Side-chain changes in a minibinder directed at BolA

The target is a BolA protein from the bacterial phylum Pseudomonadota, and the sequence used here may represent a single domain of it. The site spans helices, strands and adjoining loops, and presents several histidines and arginines among hydrophobic side chains.

Target sequence: MTVIDEIRDRLAVLNPLSIEIEDDSALHAGHAGAKGGGGHYRMTMVSDAFIGKNTVARHRLIYGALGELMRTRIHALAIRALTAEEANTQPTRKEL

Starting sequence of the 65-residue minibinder: PSPGDRAQARRTAAQAVRYIRLALAELKGKGTNIKASRRKLRRLKAAGDVPELARLYYELVMATQ

The predicted pose of the binder on its target:
Amino acid sequence: MTVIDEIRDRLAVLNPLSIEIEDDSALHAGHAGAKGGGGHYRMTMVSDAFIGKNTVARHRLIYGALGELMRTRIHALAIRALTAEEANTQPTRKEL
Amino acid sequence: PSPGDRAQARRTAAQAVRYIRLALAELKGKGTNIKASRRKLRRLKAAGDVPELARLYYELVMATQ
Repeated sequence: MTVIDEIRDRLAVLNPLSIEIEDDSALHAGHAGAKGGGGHYRMTMVSDAFIGKNTVARHRLIYGALGELMRTRIHALAIRALTAEEANTQPTRKEL
Repeated sequence: PSPGDRAQARRTAAQAVRYIRLALAELKGKGTNIKASRRKLRRLKAAGDVPELARLYYELVMATQ
């Protein structure tokens, strides 16, 4: 099972409407952290679980659900955490 | 790295710095001494070290539990 598959499995508890995950290791070529066995990812997640929660609280929910993956398989994870309403009022494309 | 890769890294770093400041403000409001973490933020920001900025944010978020 890939790291991305494991991330999706762990985050299922937050009932995501969508999860887009990218492996960003190429953007950090030469970073010593890759030697430690963890990958570098960027994720956009849409979920109603974020309604009523500020940015830090949303990220706390995500990090909590990922659990040990954040200590073993994931060296760095950049997160965009949106409600469905926020996703509808923002471009779904990566920022061009 | 290509010019597009560097631009993406700068945008990601800037976002991480904004998030770290939010987490530091929360910790400061709870009475935590944030001096060492602020120094680390300055160092990582100056280096443009996106993975380590993201890691610092994770550590700060989990510290607010």

The binder has three helices and initially meets the target with the first and third. All structures and effects on binding described here are computed, not measured. Each mutant is made from, and compared with, the best design so far, called the parent sequence. Residues of BolA are marked "target", and all others belong to the binder.

(1) The change L22E puts an acidic side chain in place of a first-helix leucine that rests against target T55. With this change, predicted affinity for the target falls. E22 finds no lasting contact, and the binder shifts on the site, gaining contacts with target I74 and L96 while losing others with target H28, V56 and H59. A negative charge may be unwelcome here, although the movement makes the cause hard to isolate.

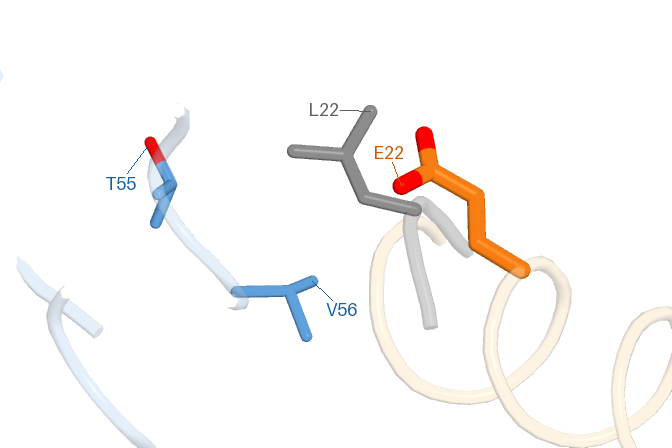
L22E beside target T55 and V56, with the old side chain in gray, the new one in orange and target residues in blue. Dashes in these pictures mark polar contacts in a single prediction; some don't hold up in repeat predictions, and the text doesn't count them.

(2) Q65D alters the C-terminal glutamine, which only grazes target R60. The predicted effect on binding is downward. D65 remains in the same marginal contact and forms no salt bridge, despite the opposite charges. The contacts do not explain the loss.

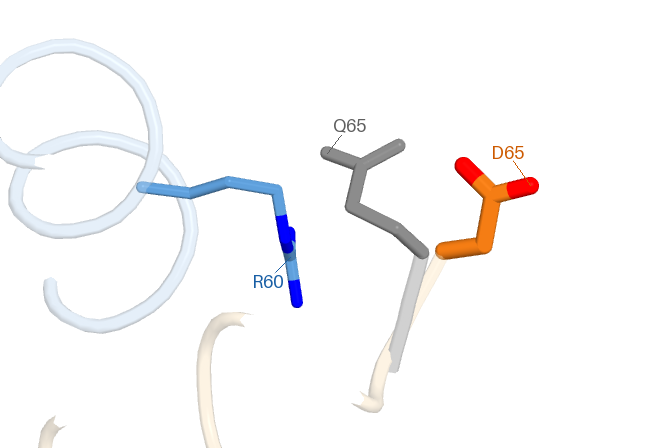
Q65D with target R60.

(3) T64Q and Q65W are made together. T64, at the end of the third helix, hydrogen-bonds to target R60, which Q65 only brushes. This mutant is expected to bind far more weakly than the parent sequence. W65 lies against target R60, but Q64 makes no hydrogen bond to it, and E26 loses its salt bridge to the same arginine. Contacts with target H28 and H59 are also lost. The larger side chains may disturb the polar arrangement around the arginine, though their separate effects are unknown.

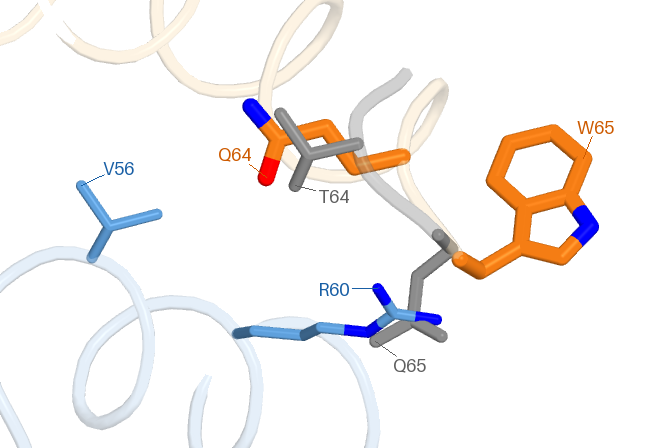
T64Q and Q65W with target V56 and R60.

(4) Y19D replaces a first-helix tyrosine that packs against target T55 and H59. Following this change, the binder is predicted to bind much more strongly, and the mutant becomes the parent sequence. D19 only skims target T55, H59 and I79, while Q8, earlier in the same helix, gains a contact with target R42. Removing the bulky ring may let the helix settle more favorably, and a carboxylate may suit a site rich in arginine and histidine. Evidently a side chain can make contacts without being the best choice for its position.

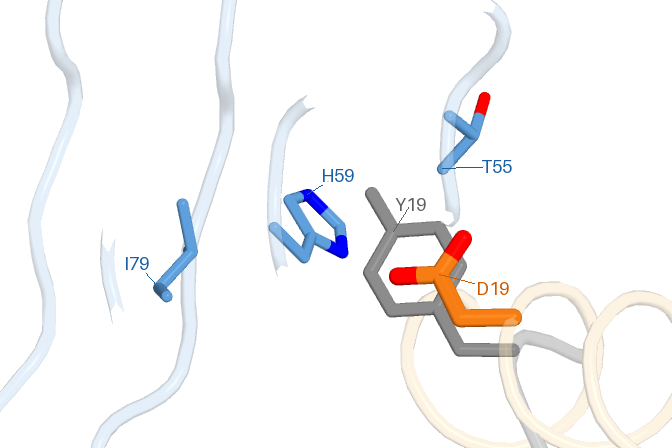
Y19D with target T55, H59 and I79.

(5) A23V enlarges a first-helix alanine that lightly touches target V56. It is paired with Y57N, at a third-helix tyrosine that hydrogen-bonds to target H59 and lies against target H59 and Y63. Through these changes predicted affinity rises, and both are carried forward with Y19D. V23 now packs against target V56, and N57 hydrogen-bonds to both target H59 and Y63. D19 and V61 gain contact with target H59, while V61 leaves target V56 and M62 leaves target Y63. A compact amide may suit the polar groups of the two rings, and valine adds hydrophobic contact, but neither change can be credited alone.

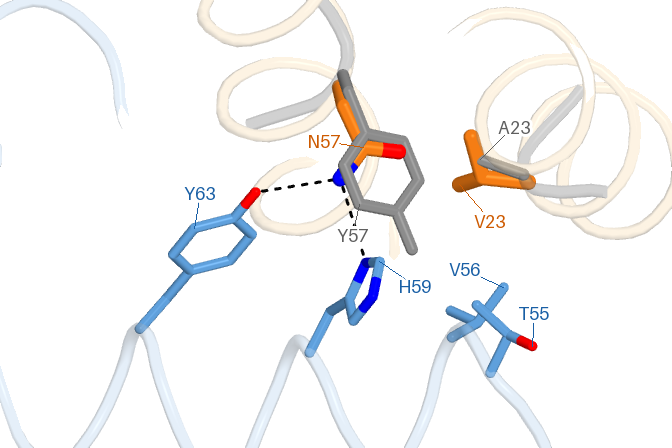
Y57N and A23V with target T55, V56, H59 and Y63.

(6) R55T and V61F both lie in the third helix. R55 hydrogen-bonds to the backbone of target M70, I74 and H75, and V61 sits against target H59, R60 and Y63. Predicted binding moves sharply downward. Of the backbone bonds, the new threonine keeps only that to target H75, while F61 loses target H59. Y58 gains a hydrogen bond to target R71, but E52 parts from target H31 and H75, and E26 from target V56. Phenylalanine may be too large for the space that valine fills, and the short reach of threonine may also contribute.

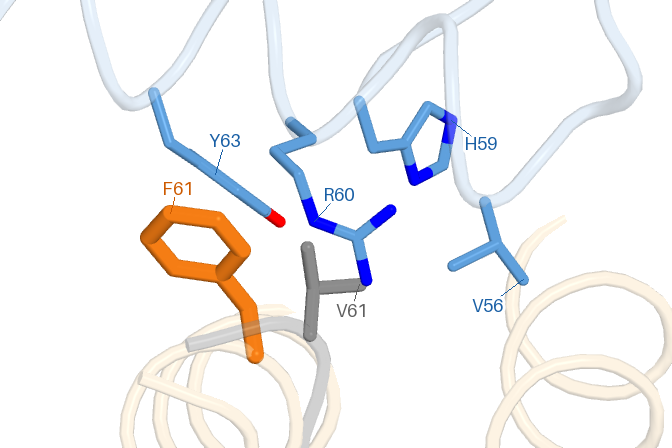
V61F with target V56, H59, R60 and Y63.

(7) V23A and N57D alter the valine that meets target V56 and the asparagine that bonds to target H59 and Y63. Binding is predicted to be about equal to that of the parent sequence, which keeps V23 and N57. D57 preserves both hydrogen bonds, whereas A23 scarcely reaches target V56. L22 gains contact with target N54 and V56, and E26 trades its salt bridge with target R60 for a hydrogen bond to target N54. Either short polar residue therefore seems able to serve at position 57, and the new contacts may offset those lost.

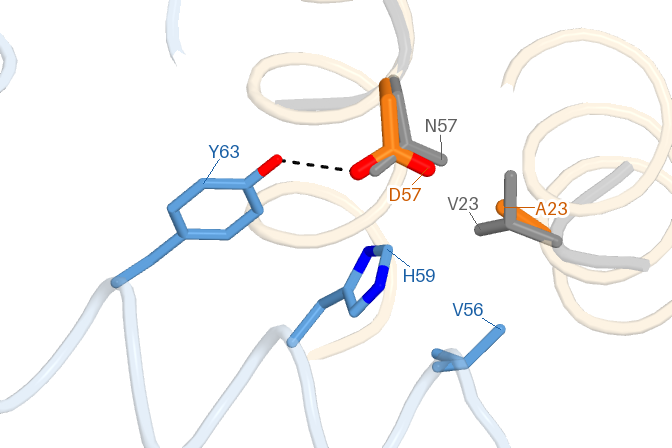
N57D and V23A with target V56, H59 and Y63.

(8) E52N shortens and neutralizes a third-helix glutamate that lies against target H31 and hydrogen-bonds to target H75. Following this change, the binder is expected to bind about as strongly as before, and the parent sequence stands. N52 hardly reaches either histidine, and R55 no longer packs against target H75. These contacts appear to add little net benefit, perhaps because polar groups can interact about as well with water.

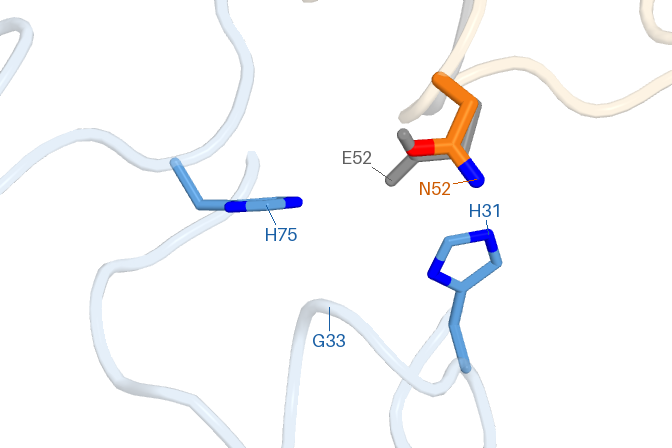
E52N with target H31, G33 and H75.

(9) R43E reverses a charge in the second helix, where the arginine has no persistent contact with the target. With this change, predicted affinity holds steady, and R43 is retained. The glutamate likewise finds no partner, so the position probably lies too far from the interface for its charge to matter.

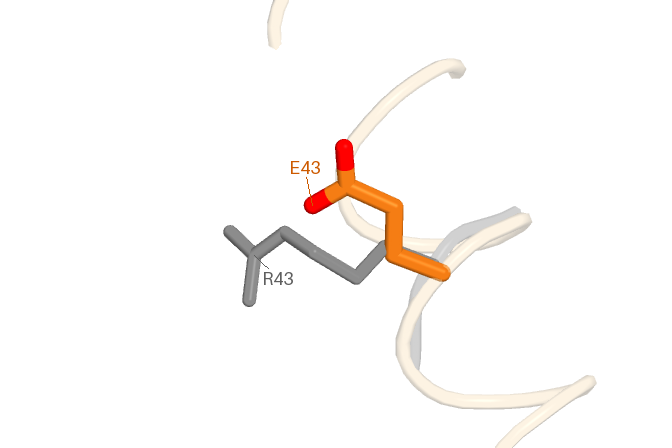
R43E, with no target residue close enough to be drawn.

(10) D5R and L22G alter two first-helix residues, which rest on target L27 and T55 respectively. Predicted binding shows no clear movement in either direction, and neither change is kept. R5 only grazes target L27, G22 only grazes target V56, and P51 loses contact with target H31. Unless the changes offset each other, the leucine is dispensable. This suggests that L22E, in an earlier parent sequence, suffered more from the added glutamate than from lost packing.

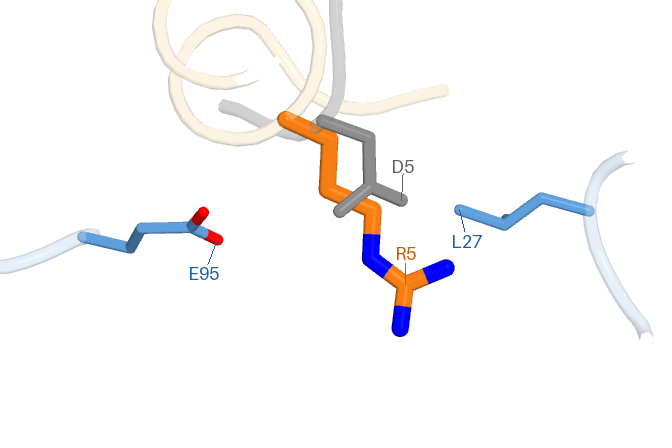
D5R with target L27 and E95.

(11) D5F replaces the aspartate beside target L27, and R55M replaces the arginine that bonds to the backbone of target M70, I74 and H75. The mutant is expected roughly to match the parent sequence in affinity, and is not adopted. F5 keeps the contact with target L27. M55 cannot donate the backbone hydrogen bonds but lies along target H75 and A76, while P51 loses target H31 and E52 loses its bond to target H75. Nonpolar packing at either changed position may compensate for the missing polar contacts.

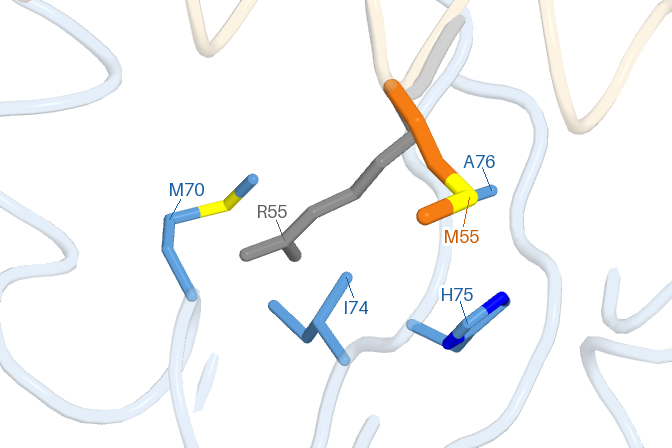
R55M with target M70, I74, H75 and A76.

(12) E52D and R55H alter two residues that converge on target H75, with E52 also touching target H31 and R55 also bonding to the backbone of target M70 and I74. Following these changes, modelled binding is about as strong as before, so the parent sequence remains. D52 keeps only the contact with target H31, and H55 only the backbone bond to target H75. The full hydrogen-bond network again appears unnecessary, which casts more suspicion on V61F in mutant 6 without isolating it.

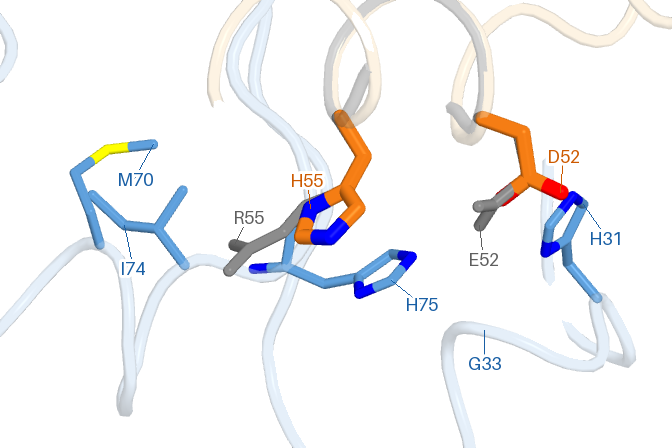
R55H and E52D with target H31, M70, I74 and H75.

(13) Q8R places a positive charge at a first-helix glutamine that contacts target R42 and L96 and hydrogen-bonds to the backbone of target E95 and L96. The binder so modified has essentially unchanged predicted affinity, and Q8 is kept. R8 retains the packing, loses the backbone bonds and brings its charge close to that of target R42. The flexibility of arginine, and perhaps of the target's C-terminus, may account for this tolerance.

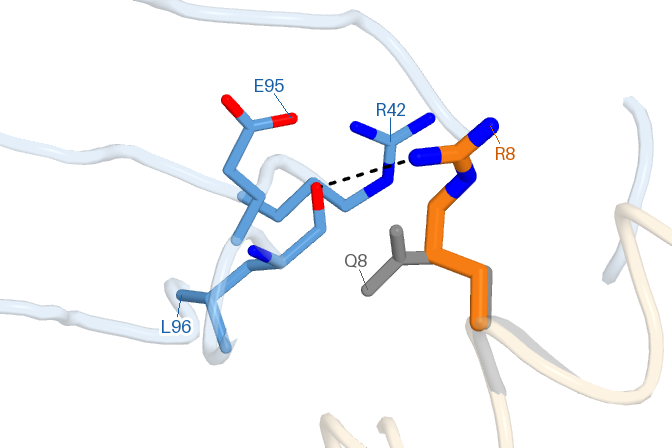
Q8R with target R42, E95 and L96.

(14) L22Q substitutes a neutral amide for the leucine lying against target T55. Computed binding moves neither clearly up nor down, and the change is not carried forward. Q22 hydrogen-bonds to target T55 in place of the former packing. Because glutamine resembles glutamate in size, charge remains a plausible explanation for the L22E result, although the two were tested in different parent sequences.

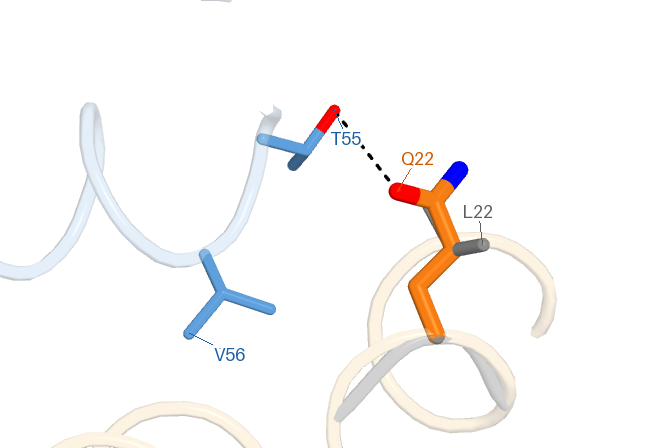
L22Q with target T55 and V56.

(15) V23F enlarges the valine that meets target V56, while R55S shortens the arginine that reaches the backbone of target M70, I74 and H75. This mutant is expected to bind more weakly than the parent sequence. F23 spreads over target T55, V56 and H59, and S55 makes only glancing contact with target H75 and A76. Although Q15 and T64 gain contacts, the salt bridge from E26 to target R60 is lost, as are the hydrogen bonds from E52 to target H75 and from N57 to target Y63. The ring may displace neighboring contacts, serine may be too short to stand in for arginine, or both.

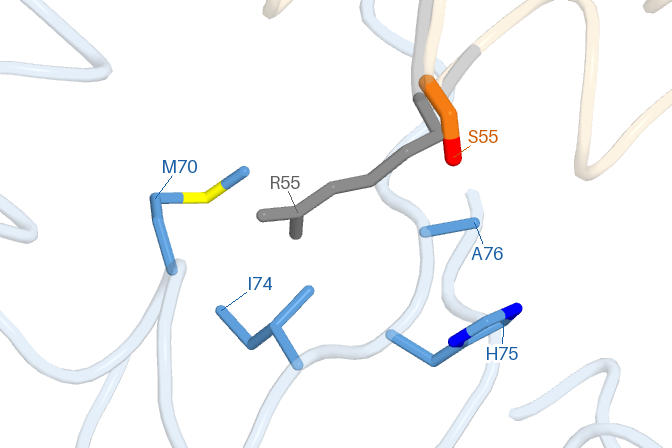
R55S with target M70, I74, H75 and A76.

(16) T12Y introduces an aromatic ring at a first-helix threonine that lightly touches target R42, A78 and L96. Following this change, the binder is predicted to bind more weakly, and T12 stays. Y12 presses against target R42, A78 and R80, but D5 loses target L27, E26 loses target V56 and P51 loses target H31. Such widely separated losses suggest that the ring props the binder away from the rest of the site.

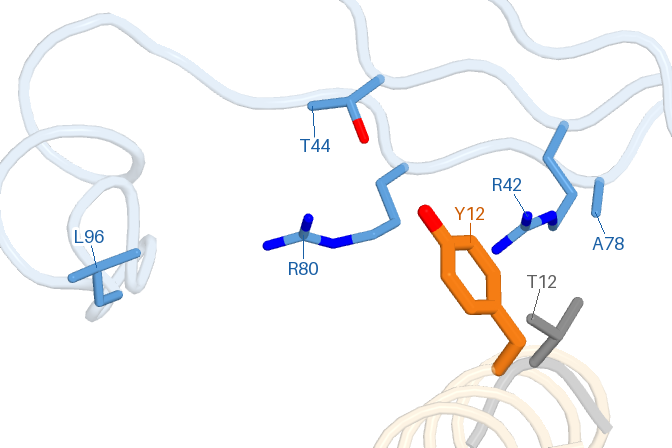
T12Y with target R42, T44, A78, R80 and L96.

(17) D49Y replaces an aspartate in the loop before the third helix, which both touches and hydrogen-bonds to target H31. With this change, predicted affinity stays about level, and the parent sequence is retained. Y49 lies against target H31 without the hydrogen bond, and E52 loses its contact with that histidine. Packing by the ring may make up the difference, or these contacts may simply matter little.

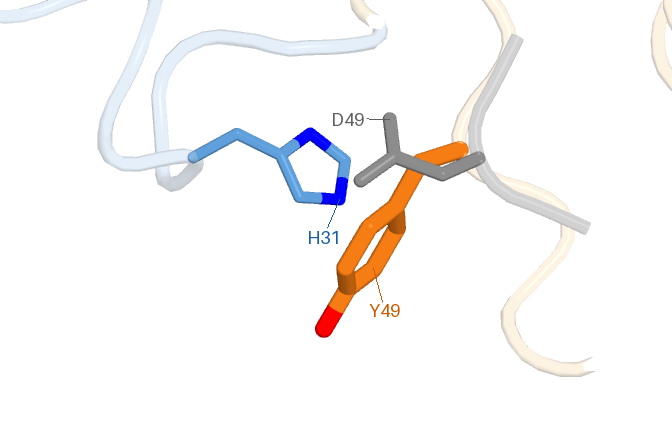
D49Y with target H31.

The best design overall is mutant 5, which carries Y19D, A23V and Y57N. It is predicted to bind far more strongly than the starting design, and its interface is modelled with confidence.

Final sequence: PSPGDRAQARRTAAQAVRDIRLVLAELKGKGTNIKASRRKLRRLKAAGDVPELARLNYELVMATQ

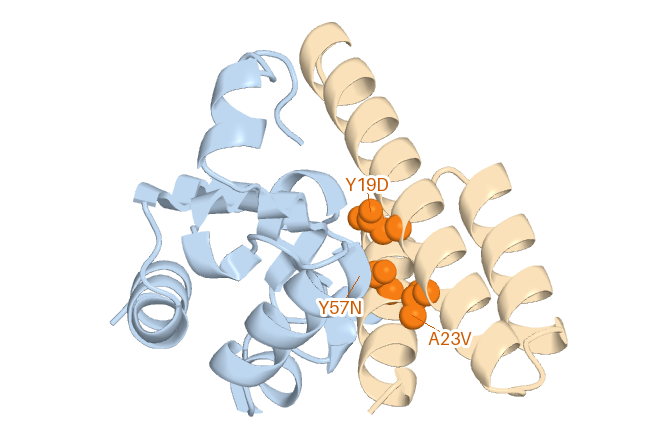
The whole final complex, with the target in pale blue, the binder in pale orange and the side chains that differ from the start as orange spheres.

The predictions favor a binder that fits compact side chains against the target helix bearing T55, V56, H59, R60 and Y63. The clearest preference is for aspartate over tyrosine at position 19. Position 57 suits a short polar residue, asparagine or aspartate, that can bond to both target H59 and Y63, and positions 23 and 61 suit small hydrophobic residues, although these three positions were changed only in double mutants. E26, T64 and Q65 surround target R60 with polar groups, and both mutants that alter the C-terminal end are predicted to bind less well. P51, A54 and Y58 provide further packing but remain untested.

The predictions are more permissive at positions 5, 8, 43, 49 and 52, and at position 22 apart from glutamate. Position 55 accommodates arginine, methionine or histidine, whereas serine and threonine appear only in double mutants with weaker predicted binding. Aspartate at position 65 and tyrosine at position 12 are disfavored, as probably are aromatic rings at positions 23, 61 and 65. On this surface, added bulk often makes local contacts at the expense of others across the interface.